A nanobody against an actinomycete sulfur carrier protein

An arginine on a loop stands out among the mostly nonpolar and small polar residues of this site on the molybdopterin synthase sulfur carrier subunit from Actinomycetes. Variants of a nanobody were ranked against it. All structures and binding effects described here were predicted by computation, and none was measured in a laboratory.

Target: MTRVSDKVTIQVRYFAGARAAAGIQEENIALPAGATVADAARAVSERHGEKLSGVLTACSFLLDGIAVRSPATRLSDGTQLDVLPPFAGG

Starting nanobody: ELQLVESGGGLVQAGGSLTVSCAASGFTVSDYIMHWSRQAPGKERELVATINILGMISYADTVKGRFTISRDNAKNTLYLQMNSLKPEDTAMYYCARRITPYSGELYWGQGTQVTVSG

Modelled complex:
């Protein structure tokens, strides 16, 4: 049974302009065990191309509702990553 | 006290290169979304480059491939390396920090003038 120790699965939710850029509201992403928020951002950028990667530079991120302050923050299986562009035309 | 102090501007010939710097105090640059913007005479301020807390970078189409944003955390300084400069790049260049993660409001530096002749 290698499945549990090899991967973490997270839910990524896209808001506002990030949703438009990704073309979906949410998705599940499987990443290697030990993956970080930076790894998740890279994975969704590769999956959705330049439209999303450009928008992500202006976004804030929440991990289970808590503001991400470090790219090295580790992901846990089943955690939720929210992608929040600035509101009010920022 | 929060400060953003741009420097390194000057006069440069078309096709040349120049690096401008933004020394920050009162906060750590890597903790915030940071921008370079520019304003040419008679024009609106234009976003040039962005670097976020995850290290992701974007550029305006008009500078893509020619300009490089970076930061040096040890010096708490943001950089914009500008190559293949054109007269159209002539502007006051401003460093900016996002005030809060949820608003597009920015804290601006004083600017440094870049003039591209020829």
């Amino acid at each position: 049974m290698t499945r549990v120790s090899d991967k973490v699965t997270i839910q990524v939710r896209y808001f506002a302009g990030a949703r438009a850029a990704a073309g979906i509201q949410e998705e599940n992403i499987a990443l290697p065990a030990g993956a970080t928020v930076a790894d998740a951002a890279r994975a969704v950028s590769e999956r959705h191309g330049e439209k999303l990667s450009g928008v992500l530079t202006a976004c804030s991120f929440l991990l289970d509702g808590i503001a991400v302050r470090s790219p090295a923050t580790r992901l846990s299986d089943g955690t939720q990553l929210d992608v929040l562009p600035p509101f009010a035309g920022g | 006290e929060l400060q953003l102090v741009e420097s390194g501007g000057g006069l440069v010939q078309a096709g040349g290169s120049l690096t401008v710097s933004c020394a920050a105090s009162g906060f750590t640059v890597s903790d915030y979304i940071m921008h370079w913007s520019r304003q040419a005479p008679g024009k609106e301020r234009e976003l040039v480059a962005t670097i976020n807390i995850l290290g992701m970078i974007s550029y305006a189409d008009t500078v893509k491939g020619r300009f490089t944003i970076s930061r040096d955390n040890a010096k708490n300084t943001l950089y914009l390396q500008m190559n293949s400069l054109k007269p159209e790049d002539t502007a006051m260049y401003y460093c900016a920090r996002r005030i809060t993660p949820y608003s597009g409001e920015l804290y601006w530096g004083q600017g440094t003038q870049v003039t591209v002749s020829g």

Residues were numbered sequentially along each chain, without an antibody numbering scheme. Each step mutated the best design so far, called the reference, and mutations were carried forward only when they improved on it.

In the first step, M56F+Y102F, the complex was predicted to form less readily. Binder Met56 had rested against target Leu56, while binder Tyr102 had touched target Leu84 and Phe87, sharing a backbone hydrogen bond with the latter. The variant could not be placed reliably, and neither mutation could be blamed alone.

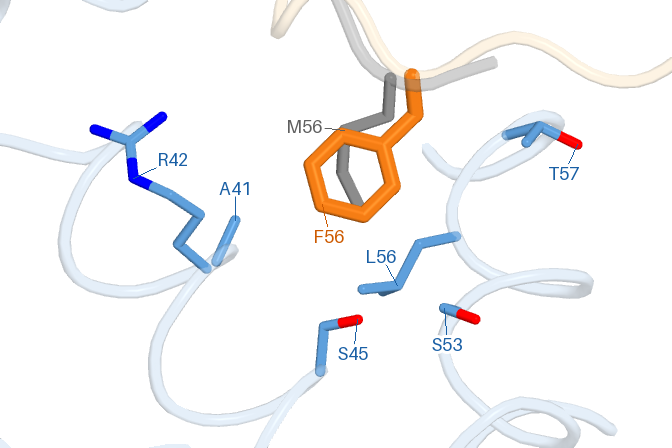
M56F is shown near target Ala41, Leu56 and Thr57, with the old side chain gray, the new one orange and target residues blue. The close-ups each come from a single predicted structure, whose polar contacts are dashed; only those that persist from model to model count as bonds in the text.

The D31E+S103T variant was predicted to bind far more tightly and became the reference. Binder Asp31 had lacked a steady partner, whereas Glu31 lay against target Arg69, which also gained a hydrogen bond from binder Tyr32. Thr103, like the serine before it, only grazed target Phe87. A longer acidic side chain plausibly suited the arginine, although the mutations were not tested separately.

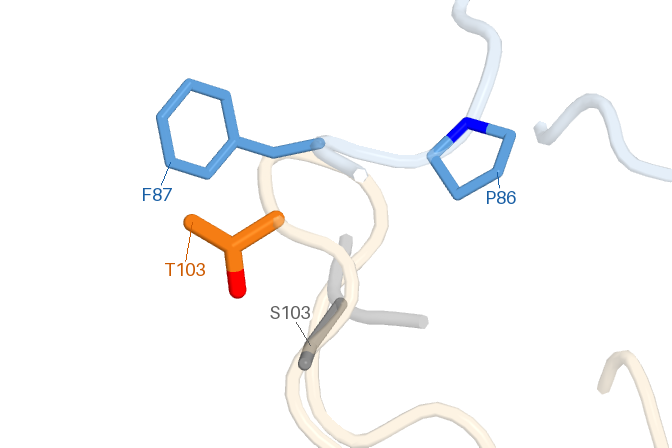
S103T is shown beside target Pro86 and Phe87.

After P101I, the modelled binder held on about as tightly as the reference, so proline stayed. Isoleucine preserved the packing against target Leu62 and added Ser60, while other contacts shifted both ways. Another nonpolar side chain apparently served here.

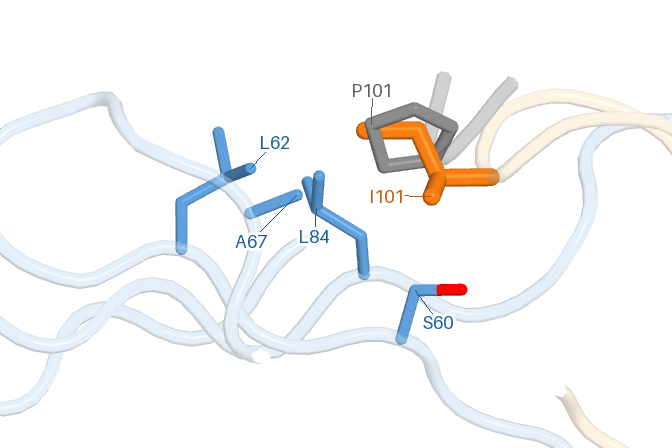
P101I is shown with target Ser60, Leu62, Ala67 and Leu84.

There was reason to expect that R98I made binding far weaker. Binder Arg98 had hydrogen-bonded to the backbone of target Ala58 and leaned on Pro86. Isoleucine has neither that reach nor a side-chain donor, which may explain why no dependable binding arrangement emerged.

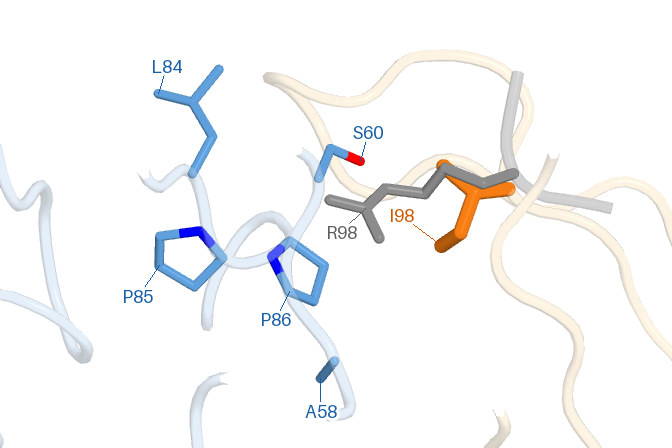
R98I is shown with target Ala58, Ser60 and Pro86.

Once I53L was made, the predicted grip was far looser. Binder Ile53 had touched target Phe61, Val68 and Arg69; leucine exchanged Phe61 for Ser70. Since these isomers are similarly hydrophobic, the position of the branch probably mattered.

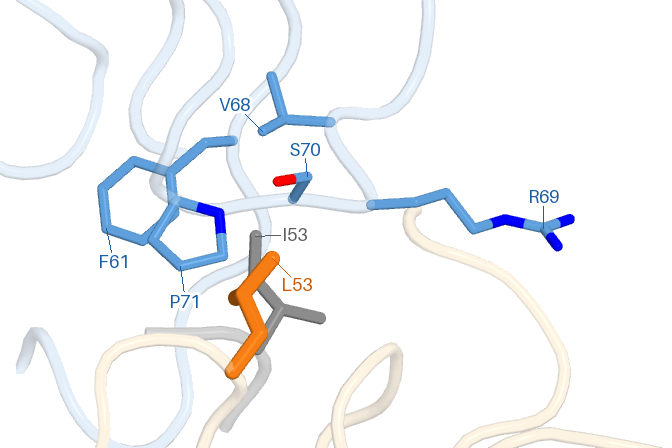
I53L is shown among target Phe61, Val68, Arg69 and Ser70.

With R98D, the complex was expected to form far less readily, and its geometry was uncertain. Aspartate is short and negative, poorly suited to replacing arginine's hydrogen bond to the backbone of target Ala58. Taken with R98I, this suggested a need for a long hydrogen-bond donor.

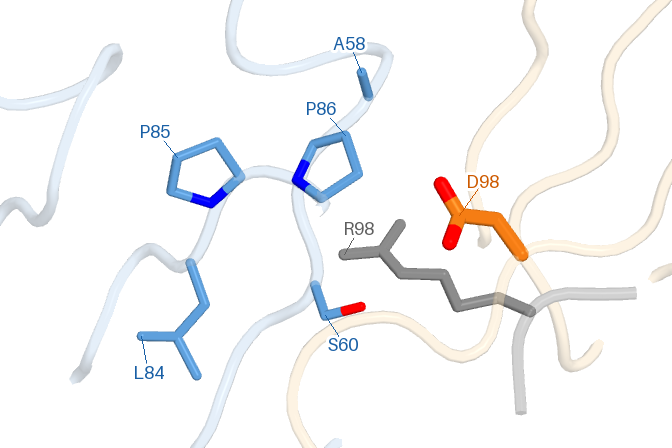
R98D is shown near target Ala58, Leu84 and Pro86.

The I33R+M56A variant was computed to bind far less tightly. Binder Ile33 had covered target Ala58 and Cys59, and binder Met56 had lain along target Leu56 and Thr57. A bulky charge at one site or lost packing at the other could have been responsible, but there was no trustworthy structure to distinguish them.

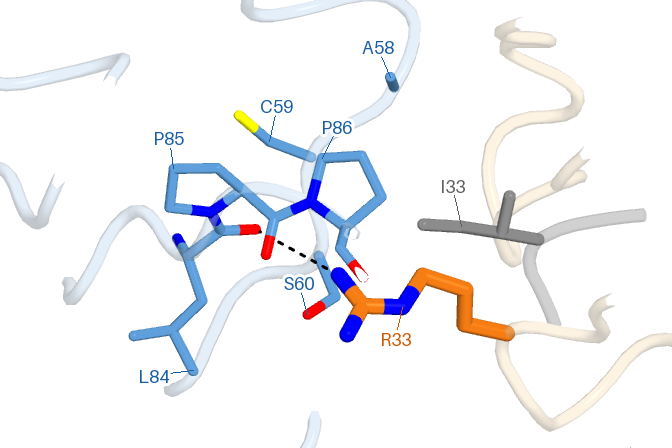
I33R is shown with target Ala58, Cys59 and Ser60.

After L54F, the binder was predicted to hold on more tightly, and this variant became the reference. Leucine had reached target Phe61 and Pro71. Phenylalanine kept both and extended to Val37, Ala38 and Ala41 on a target helix, so its broad ring seemed to fill this hydrophobic patch more completely.

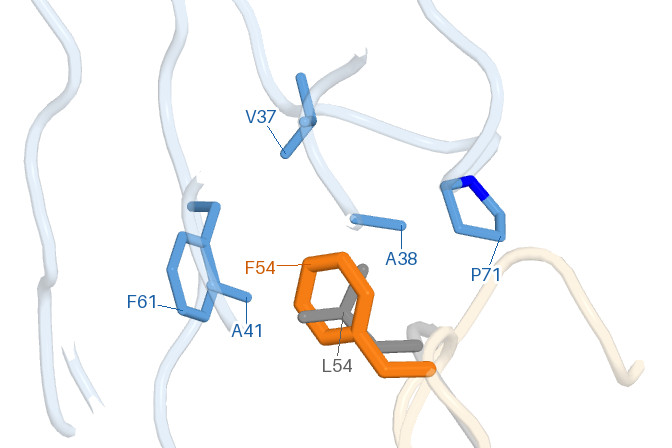
L54F is shown among target Val37, Ala38, Ala41, Phe61 and Pro71.

P101N was expected to make binding far weaker. In the reference, binder Pro101 touched target Leu62 and hydrogen-bonded through its backbone to Ser60. Asparagine only brushed Ser60, and binder Glu31 and Tyr32 lost their packing against target Arg69. Because isoleucine had been tolerated, nonpolar character appeared more important than the proline ring.

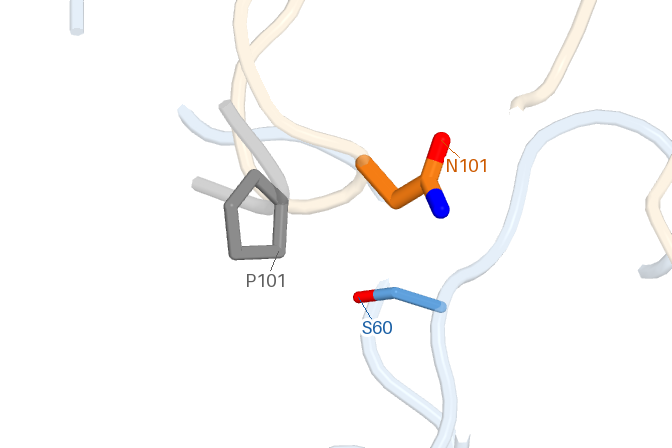
P101N is shown beside target Ser60, with the old binder laid onto the new pose.

Once I33V+F54L was made, the modelled grip loosened greatly. Binder Val33 still met target Ala58, but Leu54 gave up the target helix at Val37, Ala38 and Ala41. Undoing the earlier gain probably explained part of the loss; the share due to valine remained unknown.

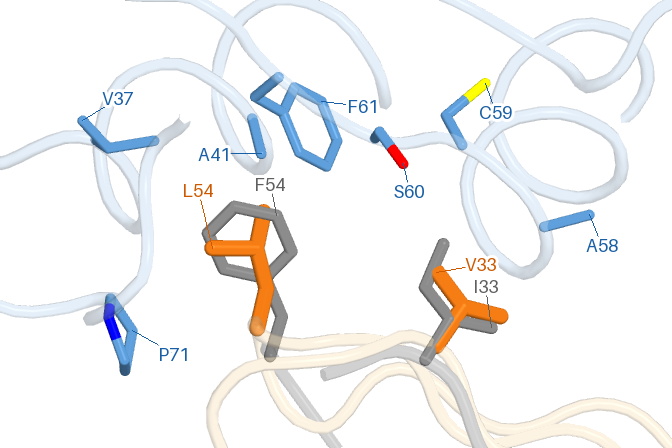
I33V+F54L is shown with target Val37, Ala41, Ala58, Phe61 and Pro71.

With I33S, the complex was predicted to form far less readily. Serine replaced packing against target Ala58 with hydrogen bonds to the backbone of Thr57 and Cys59, while binder Tyr102 lost its contacts with target Leu84 and Phe87. Polar groups must shed water to bond at an interface, and the new bonds apparently did not repay the lost packing.

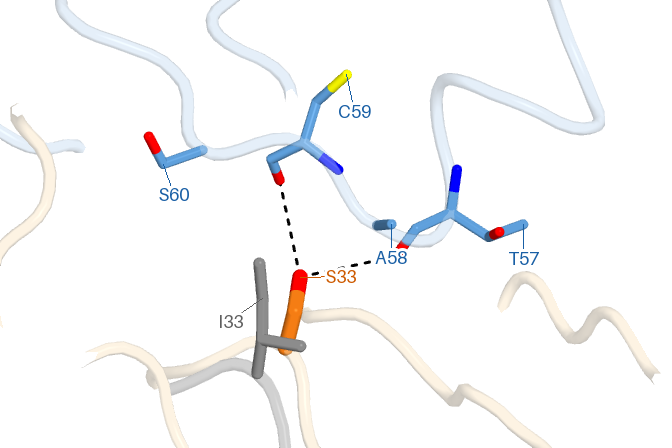
I33S is shown beside target Thr57, Ala58, Cys59 and Ser60.

The Y32L variant was predicted to bind less tightly. Binder Tyr32 had rested against target Arg69, which leucine scarcely reached. Binder Glu31 gained a salt bridge to that arginine, but this seemed insufficient to replace a flat aromatic partner.

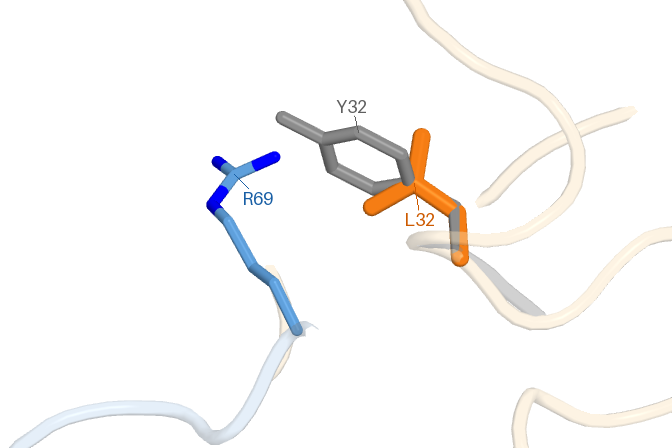
Y32L is shown next to target Arg69.

After M56L+G104R, the computed hold was far looser. The new leucine kept target Leu56 but traded Thr57 for Ala41, and binder Arg104 met target Pro86 and formed a backbone hydrogen bond with Phe87. Meanwhile, binder Glu31 and Tyr32 stopped packing against target Arg69, and binder Asn52 lost its bond to target Thr57. These losses may have outweighed the gains, though neither mutation was isolated.

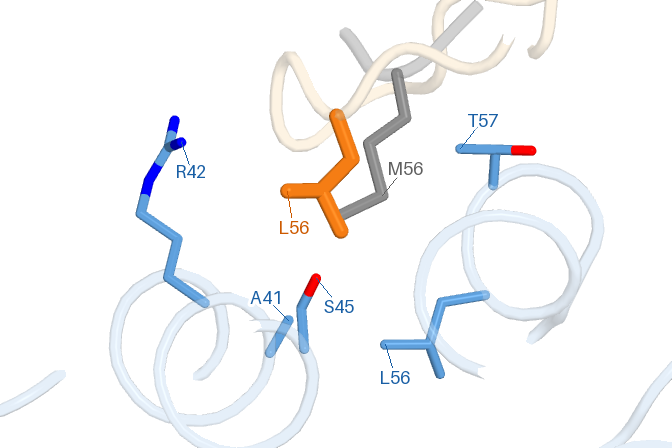
M56L is shown near target Ala41, Leu56 and Thr57.

There was reason to expect far weaker binding from N52E+M56L. Binder Asn52 had hydrogen-bonded to the backbone of target Leu56 and Thr57, the same residues that binder Met56 covered. Both mutations thus altered the partners of one short stretch, and the variant had no reliable placement.

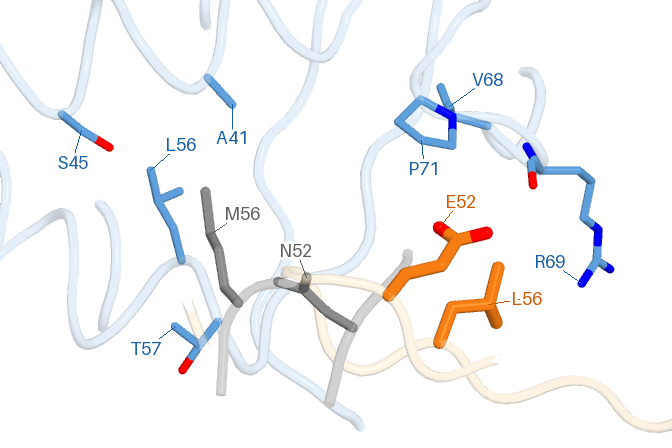
N52E+M56L is shown with target Ala41, Leu56, Thr57 and Arg69.

Once N52D was made, the binder was predicted to grip far more loosely, again without a well-defined arrangement. Aspartate has nearly the shape of asparagine but replaces the donating amide with a negative charge. The backbone of target Leu56 and Thr57 probably needed that donor, which glutamate had also lacked.

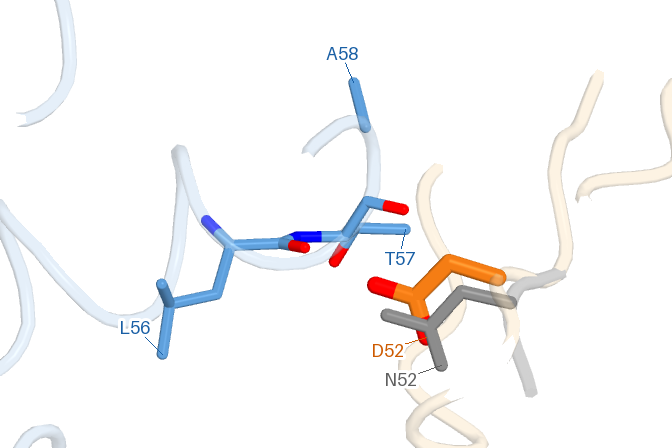
N52D is shown near target Leu56, Thr57 and Ala58, with the variant laid onto the earlier design's pose.

With I53L, now made alongside binder Phe54, the complex was expected to form less readily. Leucine retained target Val68 and Arg69 and added Pro71, so the contacts did not explain the decline. Isoleucine was nevertheless preferred in both backgrounds.

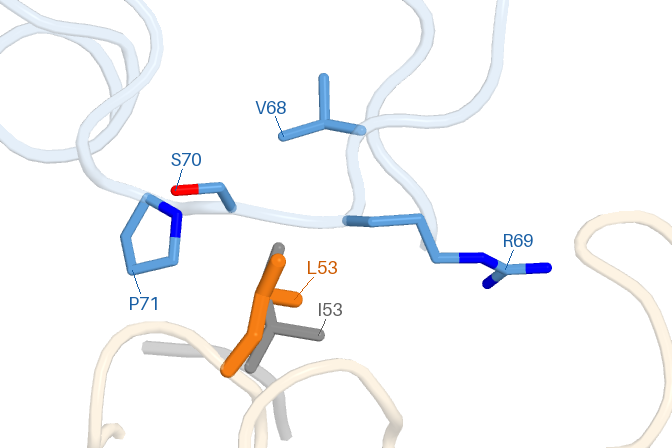
I53L is shown among target Val68, Arg69, Ser70 and Pro71.

The Y102I variant was computed to bind less tightly. Isoleucine touched target Phe87 but lacked tyrosine's backbone hydrogen bond to it and its packing against target Leu84. The larger ring may have helped position the binder's loop for that bond.

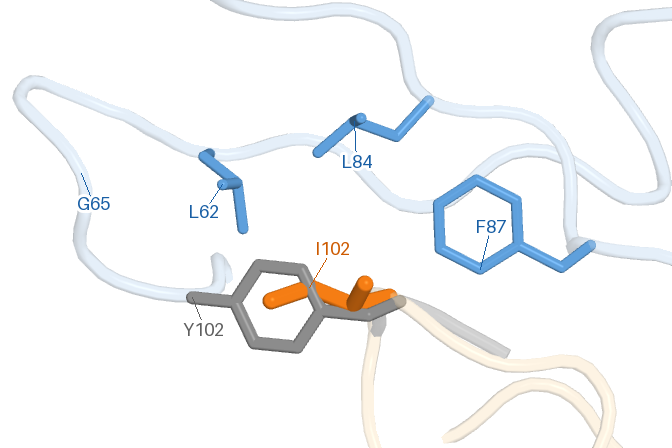
Y102I is shown with target Leu62, Leu84 and Phe87.

The best design overall carried D31E+L54F+S103T. It was predicted to bind far better than the starting nanobody, and its interface was modelled with confidence.

Final nanobody: ELQLVESGGGLVQAGGSLTVSCAASGFTVSEYIMHWSRQAPGKERELVATINIFGMISYADTVKGRFTISRDNAKNTLYLQMNSLKPEDTAMYYCARRITPYTGELYWGQGTQVTVSG

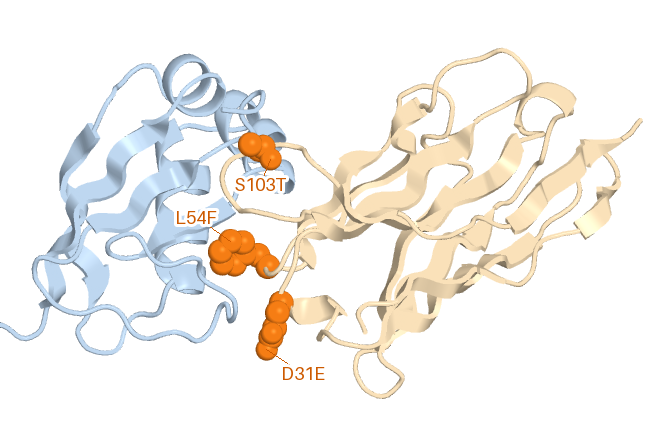
The whole final complex is shown with the target pale blue, the binder pale orange and the side chains changed by D31E+L54F+S103T as orange spheres.

The predictions favored closely fitted nonpolar side chains on the binder: phenylalanine at 54 for the patch between the target's helix, Phe61 and Pro71; isoleucine at 53 beside target Val68; isoleucine at 33 over target Ala58; and proline or isoleucine at 101 against target Leu62. They also favored the donors Asn52 and Arg98 for the target backbone from Leu56 to Ala58, Tyr32 beside target Arg69, and Tyr102 near target Leu84 and Phe87. Support for binder Glu31, Met56 and Thr103 came only from paired mutations.

The predictions disfavored acids in place of the donors, small polar residues at 33 or 101, leucine at 53, and aliphatic replacements for Arg98 or the aromatic rings. A new hydrogen bond or salt bridge was no assurance of better predicted binding when established packing was lost with it.